# Reading a minibinder's interface with Hikeshi

The target is human Hikeshi, a protein that carries Hsp70 chaperones into the nucleus during heat stress. Its site combines hydrophobic side chains on strands and loops with several acidic residues.

Target sequence: MFGCLVAGRLVQTAAQQVAEDKFVFDLPDYESINHVVVFMLGTIPFPEGMGGSVYFSYPDSNGMPVWQLLGFVTNGKPSAIFKISGLKSGEGSQHPFGAMNIVRTPSVAQIGISVELLDSMAQQTPVGNAAVSSVDSFTQFTQKMLDNFYNFASSFAVSQAQMTPSPSEMFIPANVVLKWYENFQRRLAQNPLFW

Starting minibinder, 97 residues: SDRERLILLAKWAAILLRKALRFARQGNTEEAKELIEKAILYLRRIEKLATTPEEEEIVEQAIEAAQEALQLLEQGKPDEVEEILQEAIELLEELIQ

Computed backbone of the complex, before any changes:
Amino acid sequence: MFGCLVAGRLVQTAAQQVAEDKFVFDLPDYESINHVVVFMLGTIPFPEGMGGSVYFSYPDSNGMPVWQLLGFVTNGKPSAIFKISGLKSGEGSQHPFGAMNIVRTPSVAQIGISVELLDSMAQQTPVGNAAVSSVDSFTQFTQKMLDNFYNFASSFAVSQAQMTPSPSEMFIPANVVLKWYENFQRRLAQNPLFW
Amino acid sequence: SDRERLILLAKWAAILLRKALRFARQGNTEEAKELIEKAILYLRRIEKLATTPEEEEIVEQAIEAAQEALQLLEQGKPDEVEEILQEAIELLEELIQ
């Protein structure tokens, strides 16, 4: 349903479902994280009239979770970048997660996603400056994602001399992946928002 | 895969029915009906993806329960709507497993 990405880390695609409409990602060593990307996974969008409220949770000085509303993901905006670097001492927001997982490791934060009606979301106010529209930050995340994809896809490349034909197996030439990578990088450098 | 799509649709339908149940408890009948109608659209899509007799039976029972819930909302019987919606949600949880 959802993905969570931090620059320089592997993408998380397996949220912990803590209720039918609530999903959580763990963020270890959260104090080193400045931005987080939350995005829709899969082929089936939110139901009409629904979206996701995105929360950040960190342990306070007593180890109790403090939840803060970062913003939203919707069918009209299925991915969003949130700045969390300044939130470790903010006030809590109203939130739907209750007293989940009261026992906390001091260096682990969470991203919570609550599936809600758009009308209910319209009455929620995110904490100030959590949403990011900075082109530089987005360009950096995009570049790291491209490097990760290229390295992953390239790990499946085989030489023609090493191929053992199988009628059910398909292969891609390694140069196709490089061509895609170079083209995408060039387009991104020309227009960081071309996507 | 069709199985992954079926599970995702079932999760969305369960969310819709849970929210409908909350509205019904509040006496917000019209909002509850709208959410149940949307859930039925998702259940119809699940029906098209079902590949086993067990899946087909479960989704058919879930559709029947959701349709009965709409009728009970028209009759102003919120206690009976609650039980029927909970039954439909449990059927969807079987599809997800």

All structures and binding outcomes here are computed, not measured. Each round applies one or more swaps to the working design, the best binder so far. Residues belong to the binder unless marked as the target's.

## Helix 1 and its neighbours

Round 1. Does predicted binding rise after F23→L + Q26→L?

Result: No, it falls slightly. F23 rests against target L117, which the smaller leucine only grazes, and neither residue at 26 keeps a target contact. Elsewhere, K19 gains a salt bridge to target E116 while R18 loses its packing against target E20. Poorer coverage of the target leucine may contribute. Neither swap is kept.

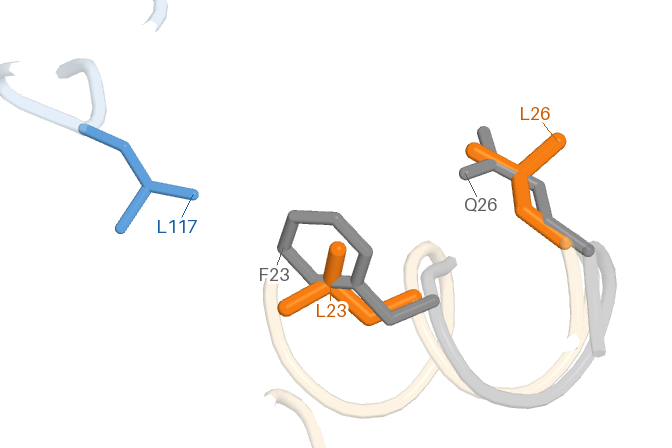
F23→L + Q26→L with target L117, showing old side chains in gray, new ones in orange and target residues in blue. Each close-up shows one of several predicted models, with close polar atoms joined by dashes; the description keeps to bonds found in a majority of the models.

Round 2. Up, down or flat: where does I15→M + F23→L take predicted binding?

Result: Sharply down. I15 sits among target E20, D21 and V115, but the variant cannot be placed reliably, so its contacts are unknown. Since F23→L accompanies only a slight decline in round 1, the longer, more flexible methionine is the likelier cause. The starting design stays.

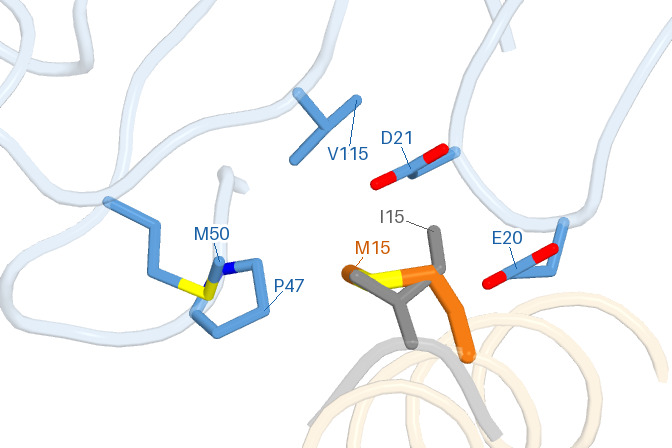
I15→M with target E20, D21, P47, M50 and V115.

Round 3. Is L8→T + F23→L expected to enhance binding?

Result: Yes, it enhances predicted binding. L8 touches target M1 and I44, whereas the shorter threonine keeps only the latter. L23 again grazes target L117, but L35 on helix 2 now lies against that residue, and I15 reaches target M50. A smaller side chain at 8 may let the helices settle differently, though neither swap is tested alone. Both enter the working design.

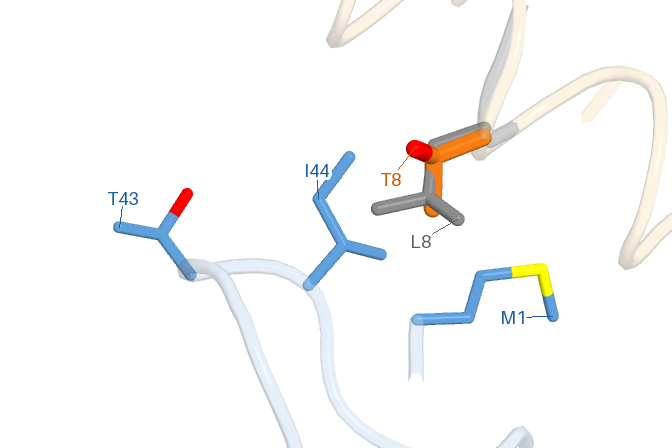
L8→T with target M1, T43 and I44.

Round 4. Does T8→L + I15→F weaken the modelled interaction?

Result: Yes, greatly. In the working design, T8 meets target I44, and I15 nestles against target E20, D21, M50 and V115. The variant gives no trustworthy pose. Together with round 2, this suggests that the space around I15 suits a compact side chain, although the restored leucine may also cost something. Both swaps are dropped.

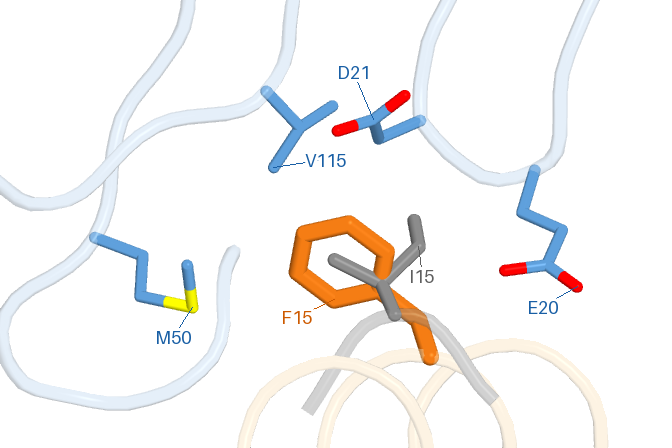
I15→F with target E20, D21, M50 and V115.

Round 5. Would T8→L + Q26→R compromise the binder's predicted hold?

Result: Yes, it likely would. Leucine regains target M1, and W12 recovers packing and a backbone hydrogen bond with target I44, while R5 loses its contact there. Arginine at 26, like glutamine, finds no lasting partner. The contacts do not readily explain the decline, and the working design stands.

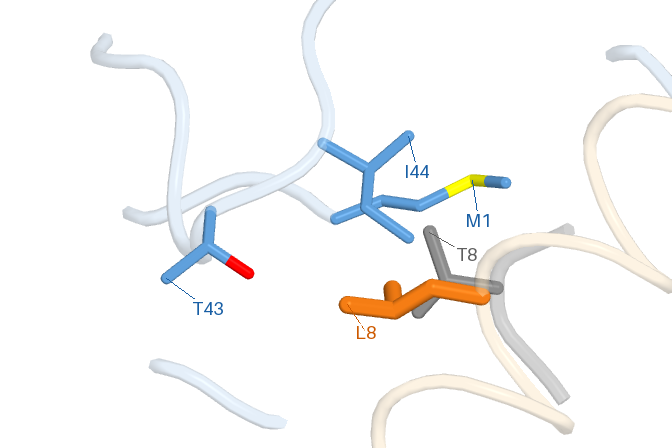
T8→L with target M1, T43 and I44.

Round 6. Would you estimate that T8→L + K11→R improves, impairs or maintains binding?

Result: It is predicted to impair binding. L8 again adds target M1. R11 keeps lysine's contact with that methionine but lacks its hydrogen bond to target Q17, and I15 loses target M50. As in round 5, R5 leaves target I44, so leucine may be shifting this end of the helix. Neither swap is kept.

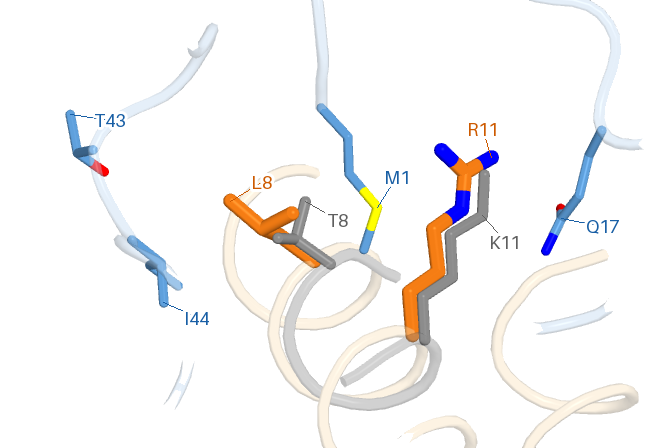
T8→L + K11→R with target M1, Q17, T43 and I44.

## Helices 2 and 4 alongside helix 1

Round 7. Does computed binding rise after T8→L + L41→K + R45→I?

Result: No, it falls steeply. T8 touches target I44, while L41 and R45 on helix 2 have no persistent target partner. Without a dependable model of the new complex, contacts cannot explain the drop. Rearranging charged and hydrophobic residues might disturb the binder's own fold. All three swaps are discarded.

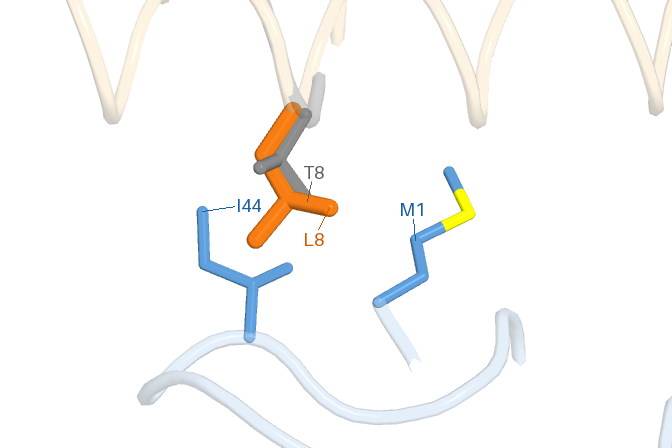
T8→L with target M1 and I44.

Round 8. Up, down or flat: how does E31→R + E93→K affect predicted binding?

Result: Up, by a wide margin. E31 on helix 2 has no stable target partner, but arginine forms a salt bridge with target D119. On helix 4, E93 holds a negative charge near target E20, whereas lysine lies against that residue and pairs with its charge. Complementing the acidic surface probably explains the gain, though each swap's share is unknown. Both join the working design.

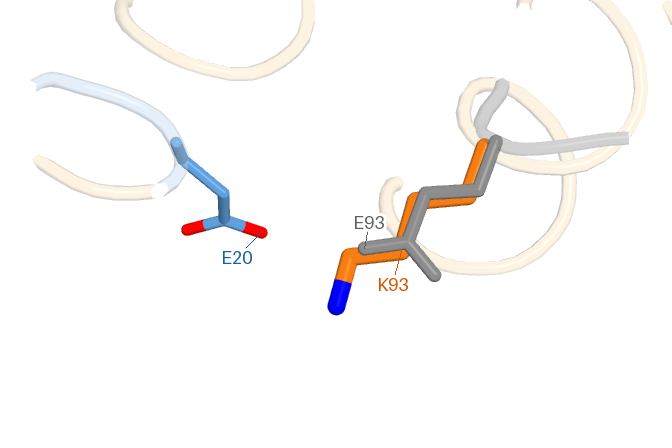
E93→K with target E20.

Round 9. Does T8→M + K93→R + I96→Y enhance modelled binding?

Result: No, it reduces it. Methionine keeps target I44 and extends to target G42. R93 preserves the salt bridge to target E20 but loses lysine's packing. Y96 brushes target Q17 and E20, where isoleucine has no regular contact, and I15 exchanges target M50 for target F23. The cost cannot be assigned to one swap, and the working design stays.

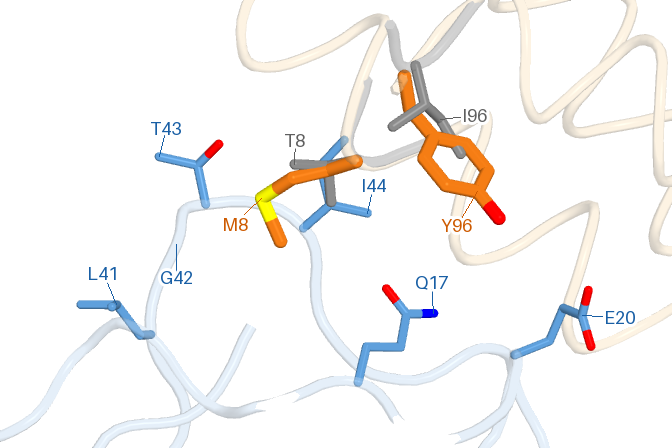
T8→M + I96→Y, with the old binder laid onto the new pose, beside target Q17, E20, L41, G42, T43 and I44.

Round 10. Does T8→I + R22→E + L23→M weaken the predicted interaction?

Result: No, it is essentially unaffected. Isoleucine, which like threonine branches next to the backbone, keeps target I44, and M23 meets target L117 more fully than leucine does. However, E22 puts a like charge near target D21, which arginine only skims, and R31 loses its bridge to target D119. Gains and losses may cancel. Nothing is carried forward.

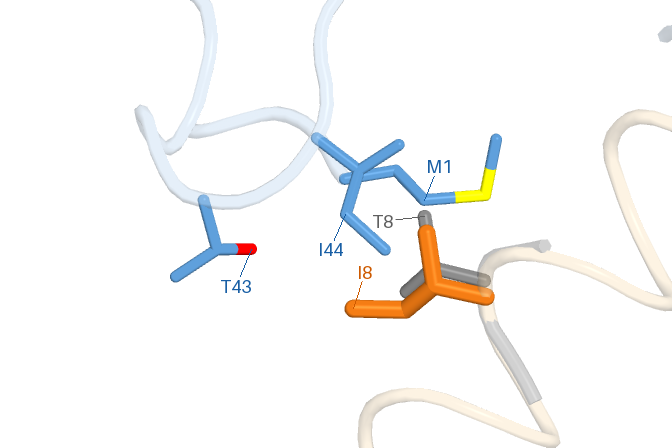
T8→I with target M1, T43 and I44.

Round 11. Would T8→F + R31→E + K93→E compromise the modelled hold?

Result: Yes, likely severely. The swaps remove the positive partners of target D119 and E20 and put a bulky ring where threonine meets target I44. No reliable bound arrangement emerges. Reversing round 8 plausibly accounts for much of the loss, leaving phenylalanine's part uncertain. The working design is unchanged.

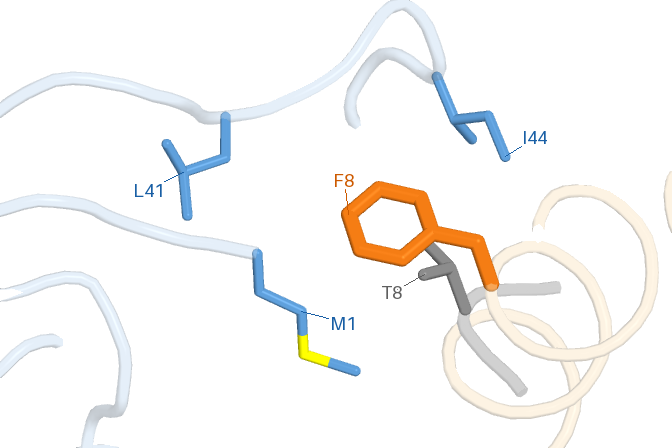
T8→F with target M1, L41 and I44.

Round 12. Would you expect T8→I + R22→E + L41→E to improve, impair or maintain binding?

Result: It is predicted to maintain binding. I8 preserves the contact with target I44, and position 41 still does not engage the target. E22 again replaces a faint contact with a like charge near target D21. With round 10, this suggests tolerance for both I8 and E22, though no swap is adopted.

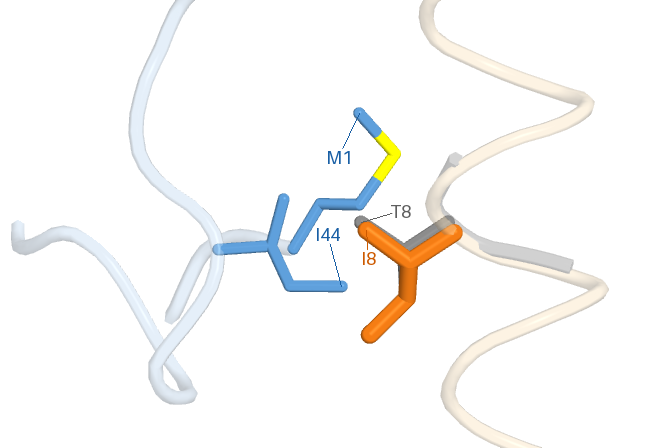
T8→I with target M1 and I44.

## The rim and centre of the interface

Round 13. Does predicted binding rise after I96→Y?

Result: Yes, it rises. Isoleucine near the end of helix 4 makes no sustained target contact, while the longer tyrosine lightly touches target Q17 and E20. Its hydroxyl-bearing ring may suit this polar rim, but such faint contacts explain little, especially as E90 now sits near the like-charged target E20. The swap enters the working design, and its effect alone points to T8→M, K93→R or the combination as the liability in round 9.

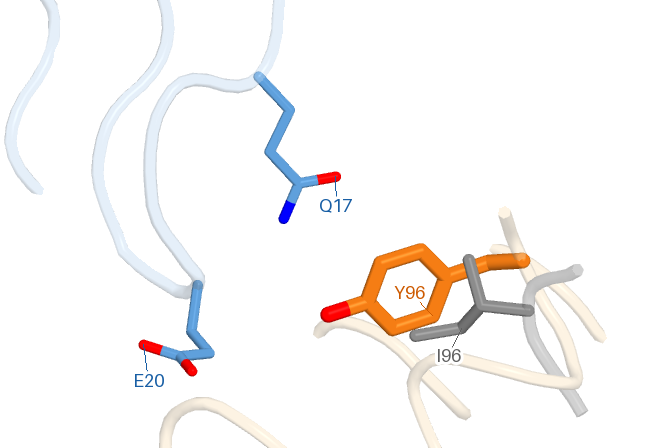
I96→Y with target Q17 and E20.

Round 14. Up, down or flat: what does W12→Y do to computed binding?

Result: Flat. Tryptophan lies against target M1, M40, P45, F46, P47 and V115 and hydrogen-bonds to the backbone of target P45. Tyrosine gives up that bond and target M40 and V115, but adds target I44. Meanwhile, T8 gains target M1, and R31 loses its bridge to target D119. The smaller aromatic ring seems to cover enough of this hydrophobic patch. The working design keeps W12.

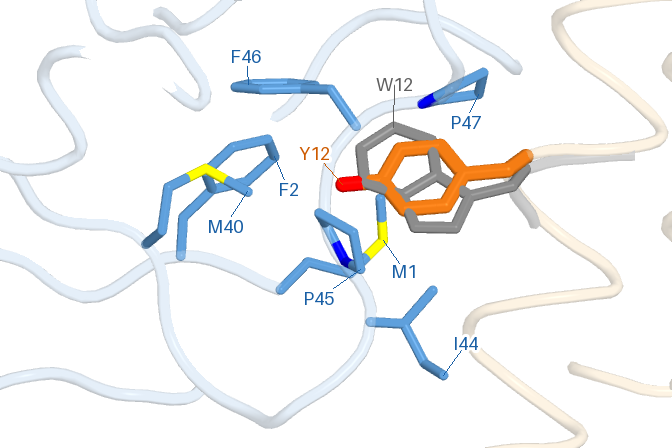
W12→Y with target M1, F2, M40, I44, P45, F46 and P47.

## The whole interface

The best design comes from round 13 and carries L8→T + F23→L + E31→R + E93→K + I96→Y. It is predicted to bind far better than the start, with a confidently modelled interface.

Final sequence: SDRERLITLAKWAAILLRKALRLARQGNTERAKELIEKAILYLRRIEKLATTPEEEEIVEQAIEAAQEALQLLEQGKPDEVEEILQEAIELLKELYQ

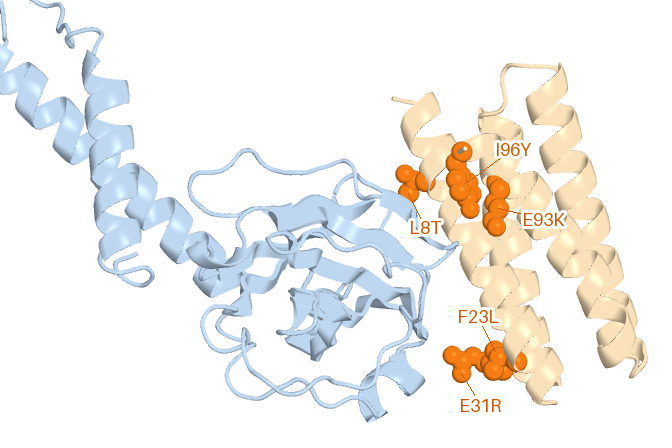
The final complex, with the target in pale blue, the binder in pale orange and side chains that differ from the start as orange spheres.

The predictions favor a hydrophobic centre on helix 1: tryptophan or tyrosine at 12 against the target's P45–P47 loop, and compact isoleucine at 15 against target M50 and V115. L9 and L16, never varied, extend this surface. At 8, the β-branched threonine and isoleucine both appear to suit target I44.

Around that centre, they favor positive side chains facing the target's acids. R18 and K93 pair with target E20, K19 with target D21 and E116, and R31 with target D119, although that last bridge can vanish without a net predicted cost. Tyrosine is favored over isoleucine at 96.

They argue against glutamates at 31 and 93 together, methionine or phenylalanine at 15, and leucine, methionine or phenylalanine at 8, with the caution that each of these warnings is inferred from combined swaps.